Engineer: This site on azurin, a copper protein from Alcanivoracaceae, is mostly loops, with hydrophobic side chains lying among polar groups and exposed backbone. How does a minibinder cover the greasy parts while satisfying the polar ones?

The target is: MNIASYASVGLLIWGCSSLAQAADNCHVALRGDDNMRFDQTQLTVSSQCEAVTIELVHSGKLGANVMGHNVVVTLTGDFKDVAKAGMKAGPGNGYVPVNDGRVVGASDMIGGGQSTSLTIPGSRLQAGEDYTFFCSFPGHWTMMKGTLVVN

The starting binder is: MRRLTEEHRRAFERFAEAEGDEVVLFSRDAATGLVVVVFASRADPDAPPKALVVTPDGEVLAYASSDESVTPDAALAEGERAYRRLVRRYLPGA

In silico complex, binder last:
């Protein structure tokens, strides 16, 4: 009986980390621009994640005072009321109402060339519920909105 | 181009009043000269606000319509028509 030789292969385990990031639905990306548009109308995430991260990139050049973007997540039924409350909260609060339980999560308000992130514990997301993501900068939410699908 | 100031702010406010709106945000970027104006309906507080972004050369860069069903391009065309009315009535010779 011939025993096959065992080749000891020095493996770099580093590659596994990269593949895990790409496949896990815990990390999604969103882009906003100087034309008051998001690049997507749907984001898909999993409630099974310990935390869900939405990265926002502002690909434009305009400052936050004139073309600011953030990403705010609410239940779809709360979205317009939170957007209106955000206008009243003002620029000092990034147009997000303070201590408002309807806000599932909100990123910073950013301008062109900047990036930010929003992290939501998976336990705050219910699979199959209707969530909306939107930019709360005054007047943006009518055009800059989409569905956050939670599996 | 360089002084989008109280005179221009007042022009936007007069236009808003004529349209049944109130200006709820007016912001000017000093470095670029861009102006953002947001209008809210006086008669219907549940109506989505309108937003207008104008370059110092008088080009409408972006517009958010109160009609959520329009396409982005249709919204922009609405904003261009609205801004032309504003300039004609309240910024003559500017």

Analyst: We can judge each round of binder substitutions against the template, the best design so far. Every structure and binding outcome here is computed, not measured.

Engineer: What would you expect from V36->L?

Analyst: Expect weaker binding. Valine on strand 2 rests against target V66, whereas the leucine variant has no reliable pose. The longer side chain may crowd that loop.

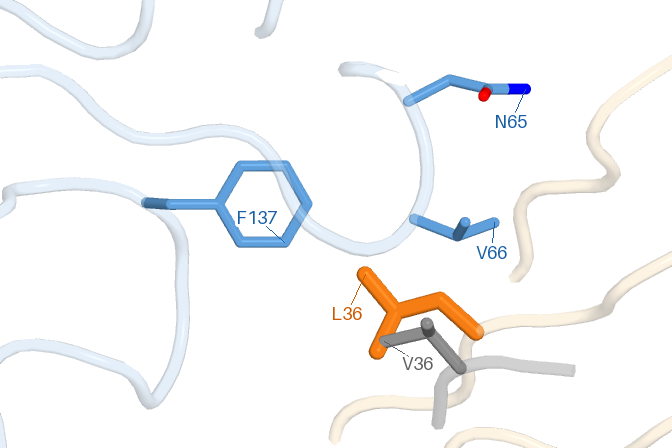
V36->L, with the old side chain gray, the new one orange, and target N65, V66 and F137 blue. Only one of the repeated predictions is pictured each time, with dashes for its possible hydrogen bonds; a bond that most other predictions lack is treated as absent in the text.

Engineer: Should V38->A with D46->P go into the template?

Analyst: No; predicted binding falls sharply. V38 on strand 2 meets target P138, and loop residue D46 forms a salt bridge with target K84. Alanine offers less surface and proline no charge, but the new pose is uncertain and neither can be blamed individually.

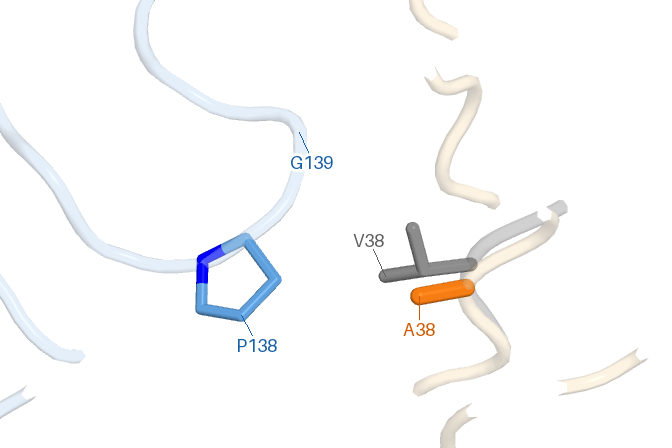
V38->A overlaid on the template's pose, near target P138 and G139.

Engineer: Is binding impaired by D29->Q with V36->M?

Analyst: Yes, severely, in the prediction. D29 on strand 1 and V36 both contact target V66, and the variant finds no convincing placement. Two longer side chains may overfill the space, though their effects are not separated.

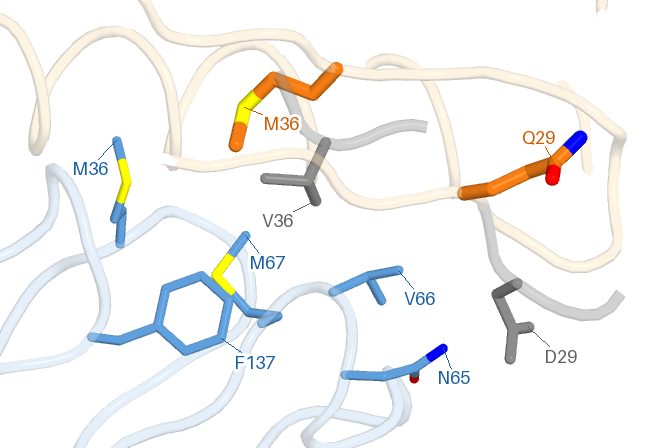
D29->Q and V36->M overlaid on the template's pose, near target N65, V66 and M67.

Engineer: Would P45->Y with P49->F bind more weakly than the template, or more strongly?

Analyst: Much more weakly, as modelled. In this binder loop, P45 grazes target K84 and P49 lies against target W141. No dependable pose remains; added bulk or lost proline rigidity could be responsible.

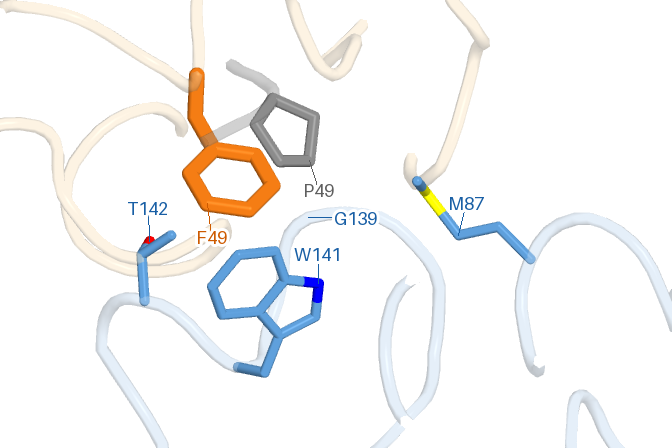
P49->F overlaid on the template's pose, near target M87, G139 and W141.

Engineer: Suppose A64->F is introduced. What happens?

Analyst: Binding is predicted to weaken. Alanine on strand 4 sits against target M36, perhaps leaving no room for a ring, although the variant's placement is unresolved.

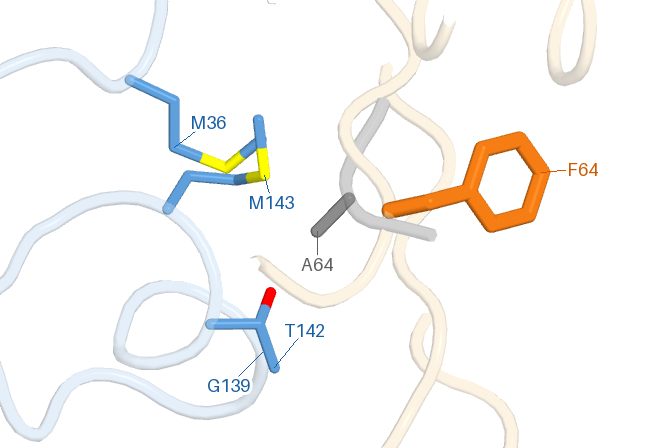
A64->F overlaid on the template's pose, near target M36, G139 and M143.

Engineer: What would you expect from S27->D with L61->I?

Analyst: Expect stronger binding, so both enter the template. On strand 1, S27 hydrogen-bonds to the backbone of target N65, while aspartate only brushes N65 and V66. Position 61 on strand 4 skims target N35 and L62 either way. These contacts don't explain the gain.

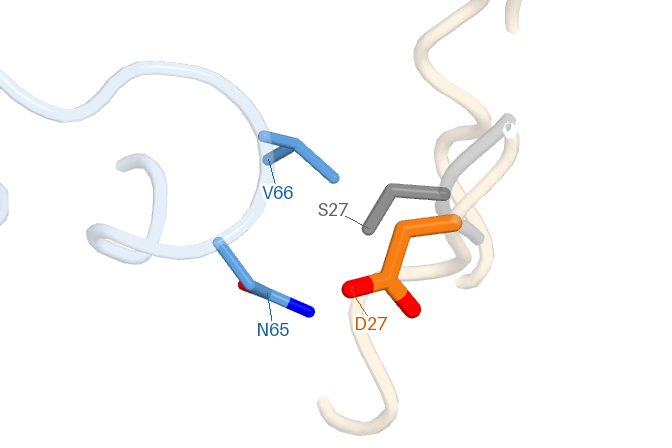
S27->D beside target N65 and V66.

Engineer: Should S65->Y be carried forward?

Analyst: No; it undermines predicted binding. This loop serine lightly touches target T142, and tyrosine adds only a glancing contact with target M143. Meanwhile binder E68 loses its salt bridge to target K80 and its packing against T142, which may account for the cost.

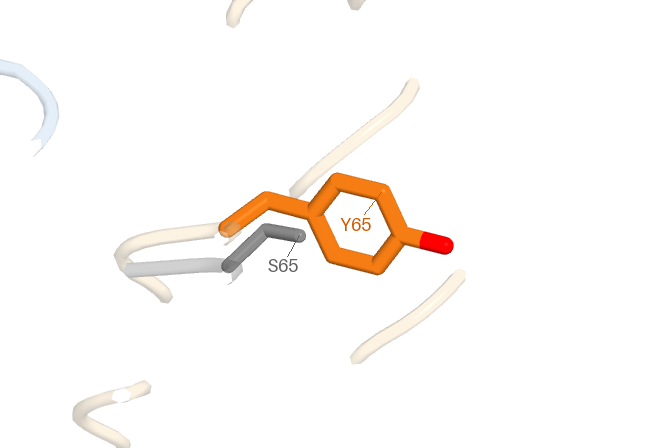
S65->Y, with no target residue near enough to draw.

Engineer: Is binding impaired by P49->I?

Analyst: Yes, the model has it greatly impaired. Proline fits against target G139 and W141, while isoleucine yields no trustworthy pose. Hydrophobicity alone seems insufficient; the ring probably supplies shape and backbone restraint.

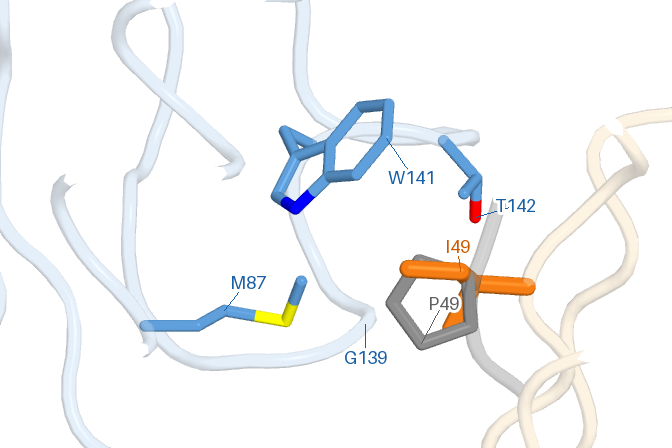
P49->I beside target M87, G139, W141 and T142.

Engineer: Would P48->Y with P49->A be weaker or stronger?

Analyst: Weaker, by prediction. Loop residue P48 nestles against target W141 and T142, but tyrosine only grazes W141. Alanine keeps neither of P49's contacts, with target G139 and W141. Both positions lose packing, so either could contribute.

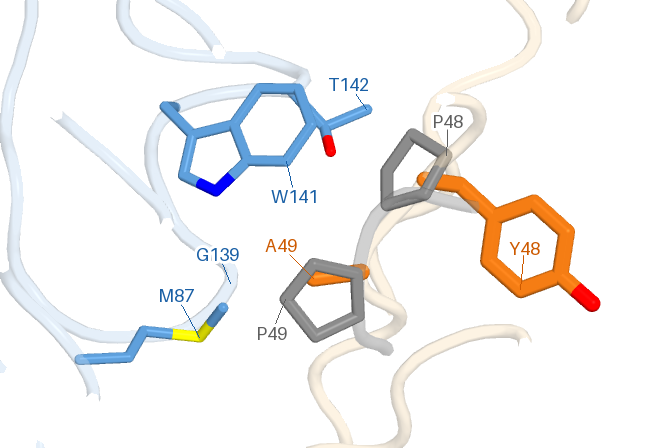
P48->Y and P49->A beside target G139, W141 and T142.

Engineer: Suppose this round brings V53->I. What changes?

Analyst: Little, in computed binding, so valine stays. On strand 3 it just reaches target V66 and M67, whereas isoleucine packs against target M36 and M67. The closer contact brings no evident benefit.

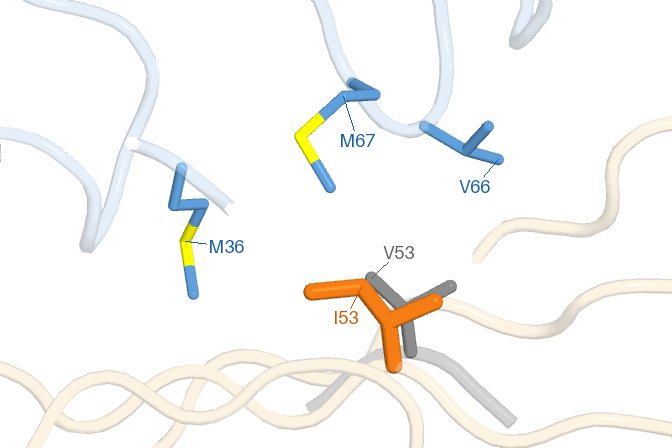
V53->I beside target M36, V66 and M67.

Engineer: What would you expect from D29->F?

Analyst: Expect far weaker binding. Aspartate lies against target V66, and with phenylalanine the complex has no credible pose. A hydrophobic neighbour need not welcome an aromatic ring, which may be too bulky for this loop.

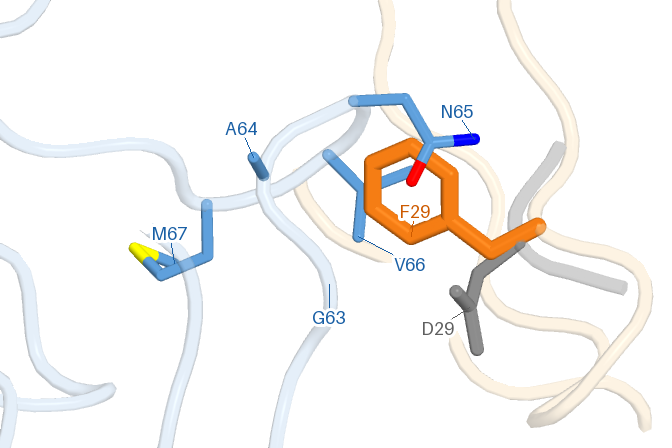
D29->F overlaid on the template's pose, near target G63, N65 and V66.

Engineer: Should A64->V join the template?

Analyst: No; modelled binding drops steeply. In the current template, alanine lightly touches target M36, G139 and M143; valine leaves the pose uncertain. Both replacements suggest limited room, but valine's larger penalty hints that branching near the backbone matters too.

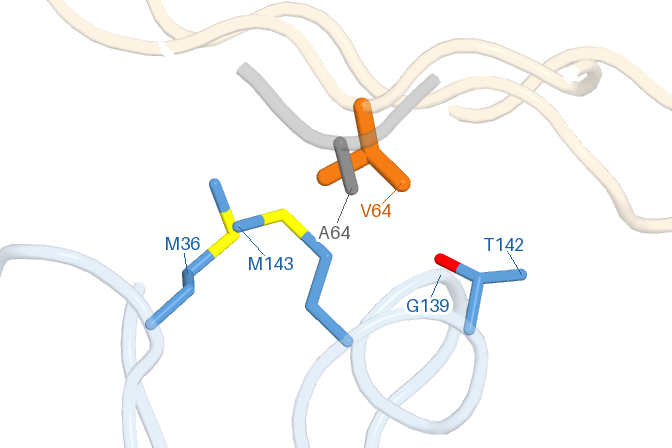
A64->V beside target M36, G139, T142 and M143.

Engineer: Is binding impaired by P72->S?

Analyst: Yes, heavily, according to the prediction. P72 on helix 2 leans against target R37, and the serine variant cannot be placed reliably. Proline may provide both a packing surface and local rigidity.

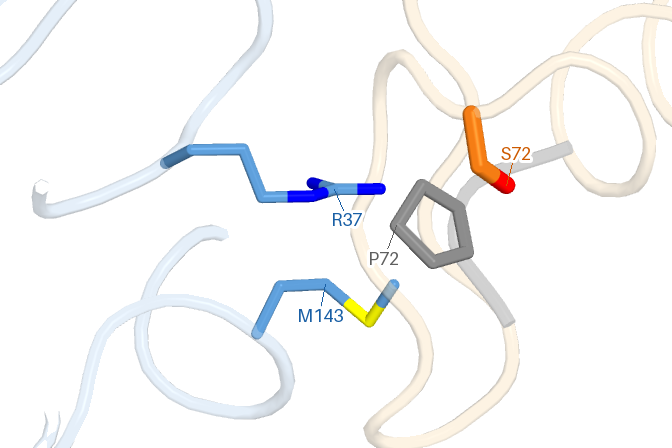
P72->S overlaid on the template's pose, near target R37 and M143.

Engineer: Would D29->S weaken binding or strengthen it?

Analyst: Weaken it, as computed. Aspartate's packing against target V66 dwindles to a light touch with serine. Since phenylalanine also loses, the position seems to need aspartate's particular reach, its charge, or both.

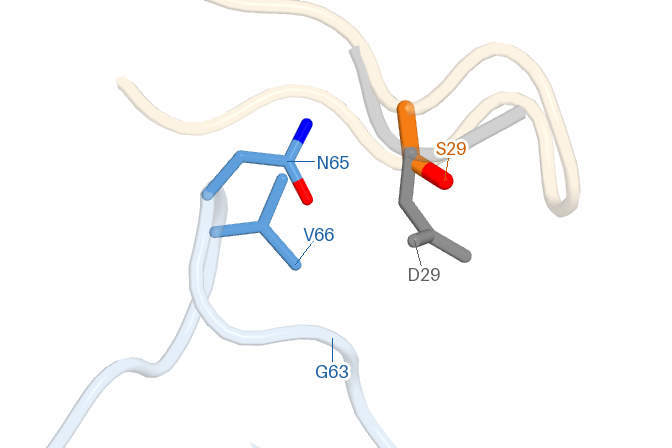
D29->S beside target G63, N65 and V66.

Engineer: Suppose V36->S is introduced. What happens?

Analyst: Predicted binding improves greatly, and serine enters the template. It keeps valine's contact with target V66 and adds a hydrogen bond to that residue's backbone. Elsewhere, binder A51 gains packing against target M36, and the backbones of binder I61 and S65 gain hydrogen bonds to target N35 and T142, respectively. A small hydroxyl side chain plausibly lets the sheet settle closer, consistent with leucine and the methionine-containing pair faring poorly.

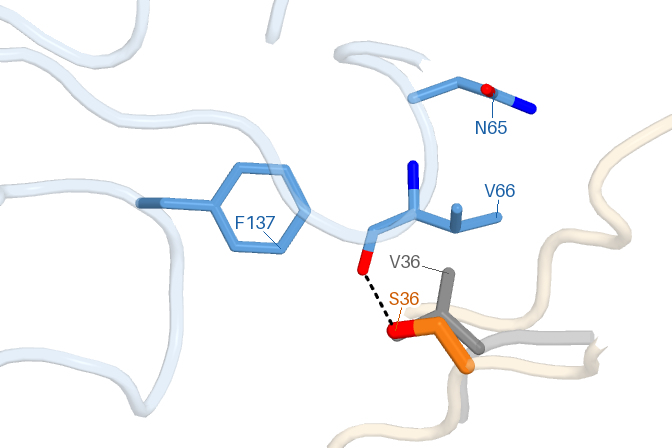
V36->S beside target N65, V66 and F137.

Engineer: What would you expect from L34->V?

Analyst: Expect stronger binding; the template takes this substitution. Both side chains on strand 2 contact target L62, while packing is lost between binder A51 and target M36, and between binder E68 and target W141. The contacts leave the improvement unexplained.

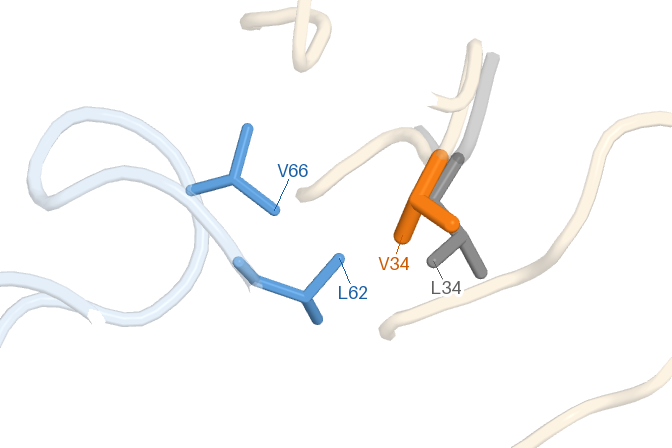
L34->V beside target L62 and V66.

Engineer: Should R28->E be adopted?

Analyst: It's optional; predicted binding is about the same, and the template keeps arginine. This strand 1 position hydrogen-bonds to target N65 through its own backbone in both cases, which may be why charge reversal is tolerated. Binder E68 regains contact with target W141 without clear benefit.

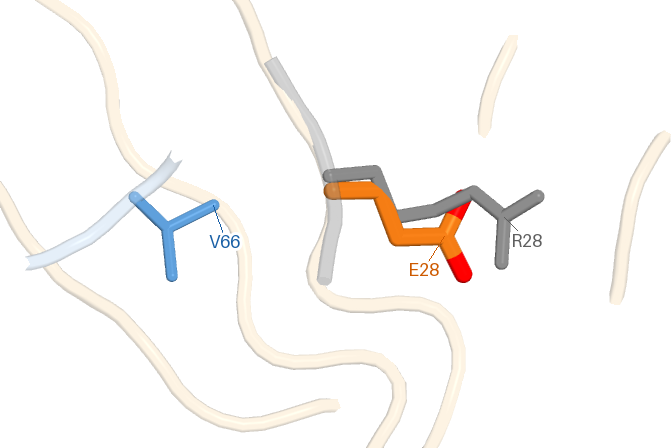
R28->E beside target V66.

Engineer: Which design comes out best overall?

Analyst: The one carrying S27->D, L34->V, V36->S and L61->I. It has a confidently modelled interface and is predicted to bind far better than the start.

Its sequence is: MRRLTEEHRRAFERFAEAEGDEVVLFDRDAATGVVSVVFASRADPDAPPKALVVTPDGEVIAYASSDESVTPDAALAEGERAYRRLVRRYLPGA

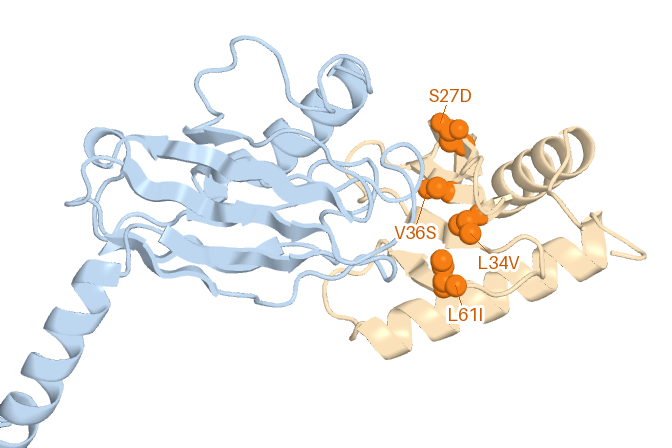
The whole final complex, with the target pale blue, the binder pale orange, and side chains that differ from the start as orange spheres.

Engineer: So what does this target want from a binder?

Analyst: The predictions favor compact polar side chains along the target loop from L62 to V66. Binder S36 bonds to the backbone of target V66, D29 to the backbone of target G63, and D27 to target N65, although D27's benefit is never separated from I61's. Modest hydrophobic residues lie alongside: binder V34 against target L62, V38 against P138, and valine or isoleucine at 53 against M67.

They also favor keeping alanine at binder position 64 and prolines at 49 and 72, facing target W141 and R37, and possibly at 48. Binder D46, E68 and D73 form salt bridges with target K84, K80 and R37, though none is tested alone. They disfavor extra bulk at binder positions 29, 36, 64 and 65, shortening D29, and replacing the interface prolines.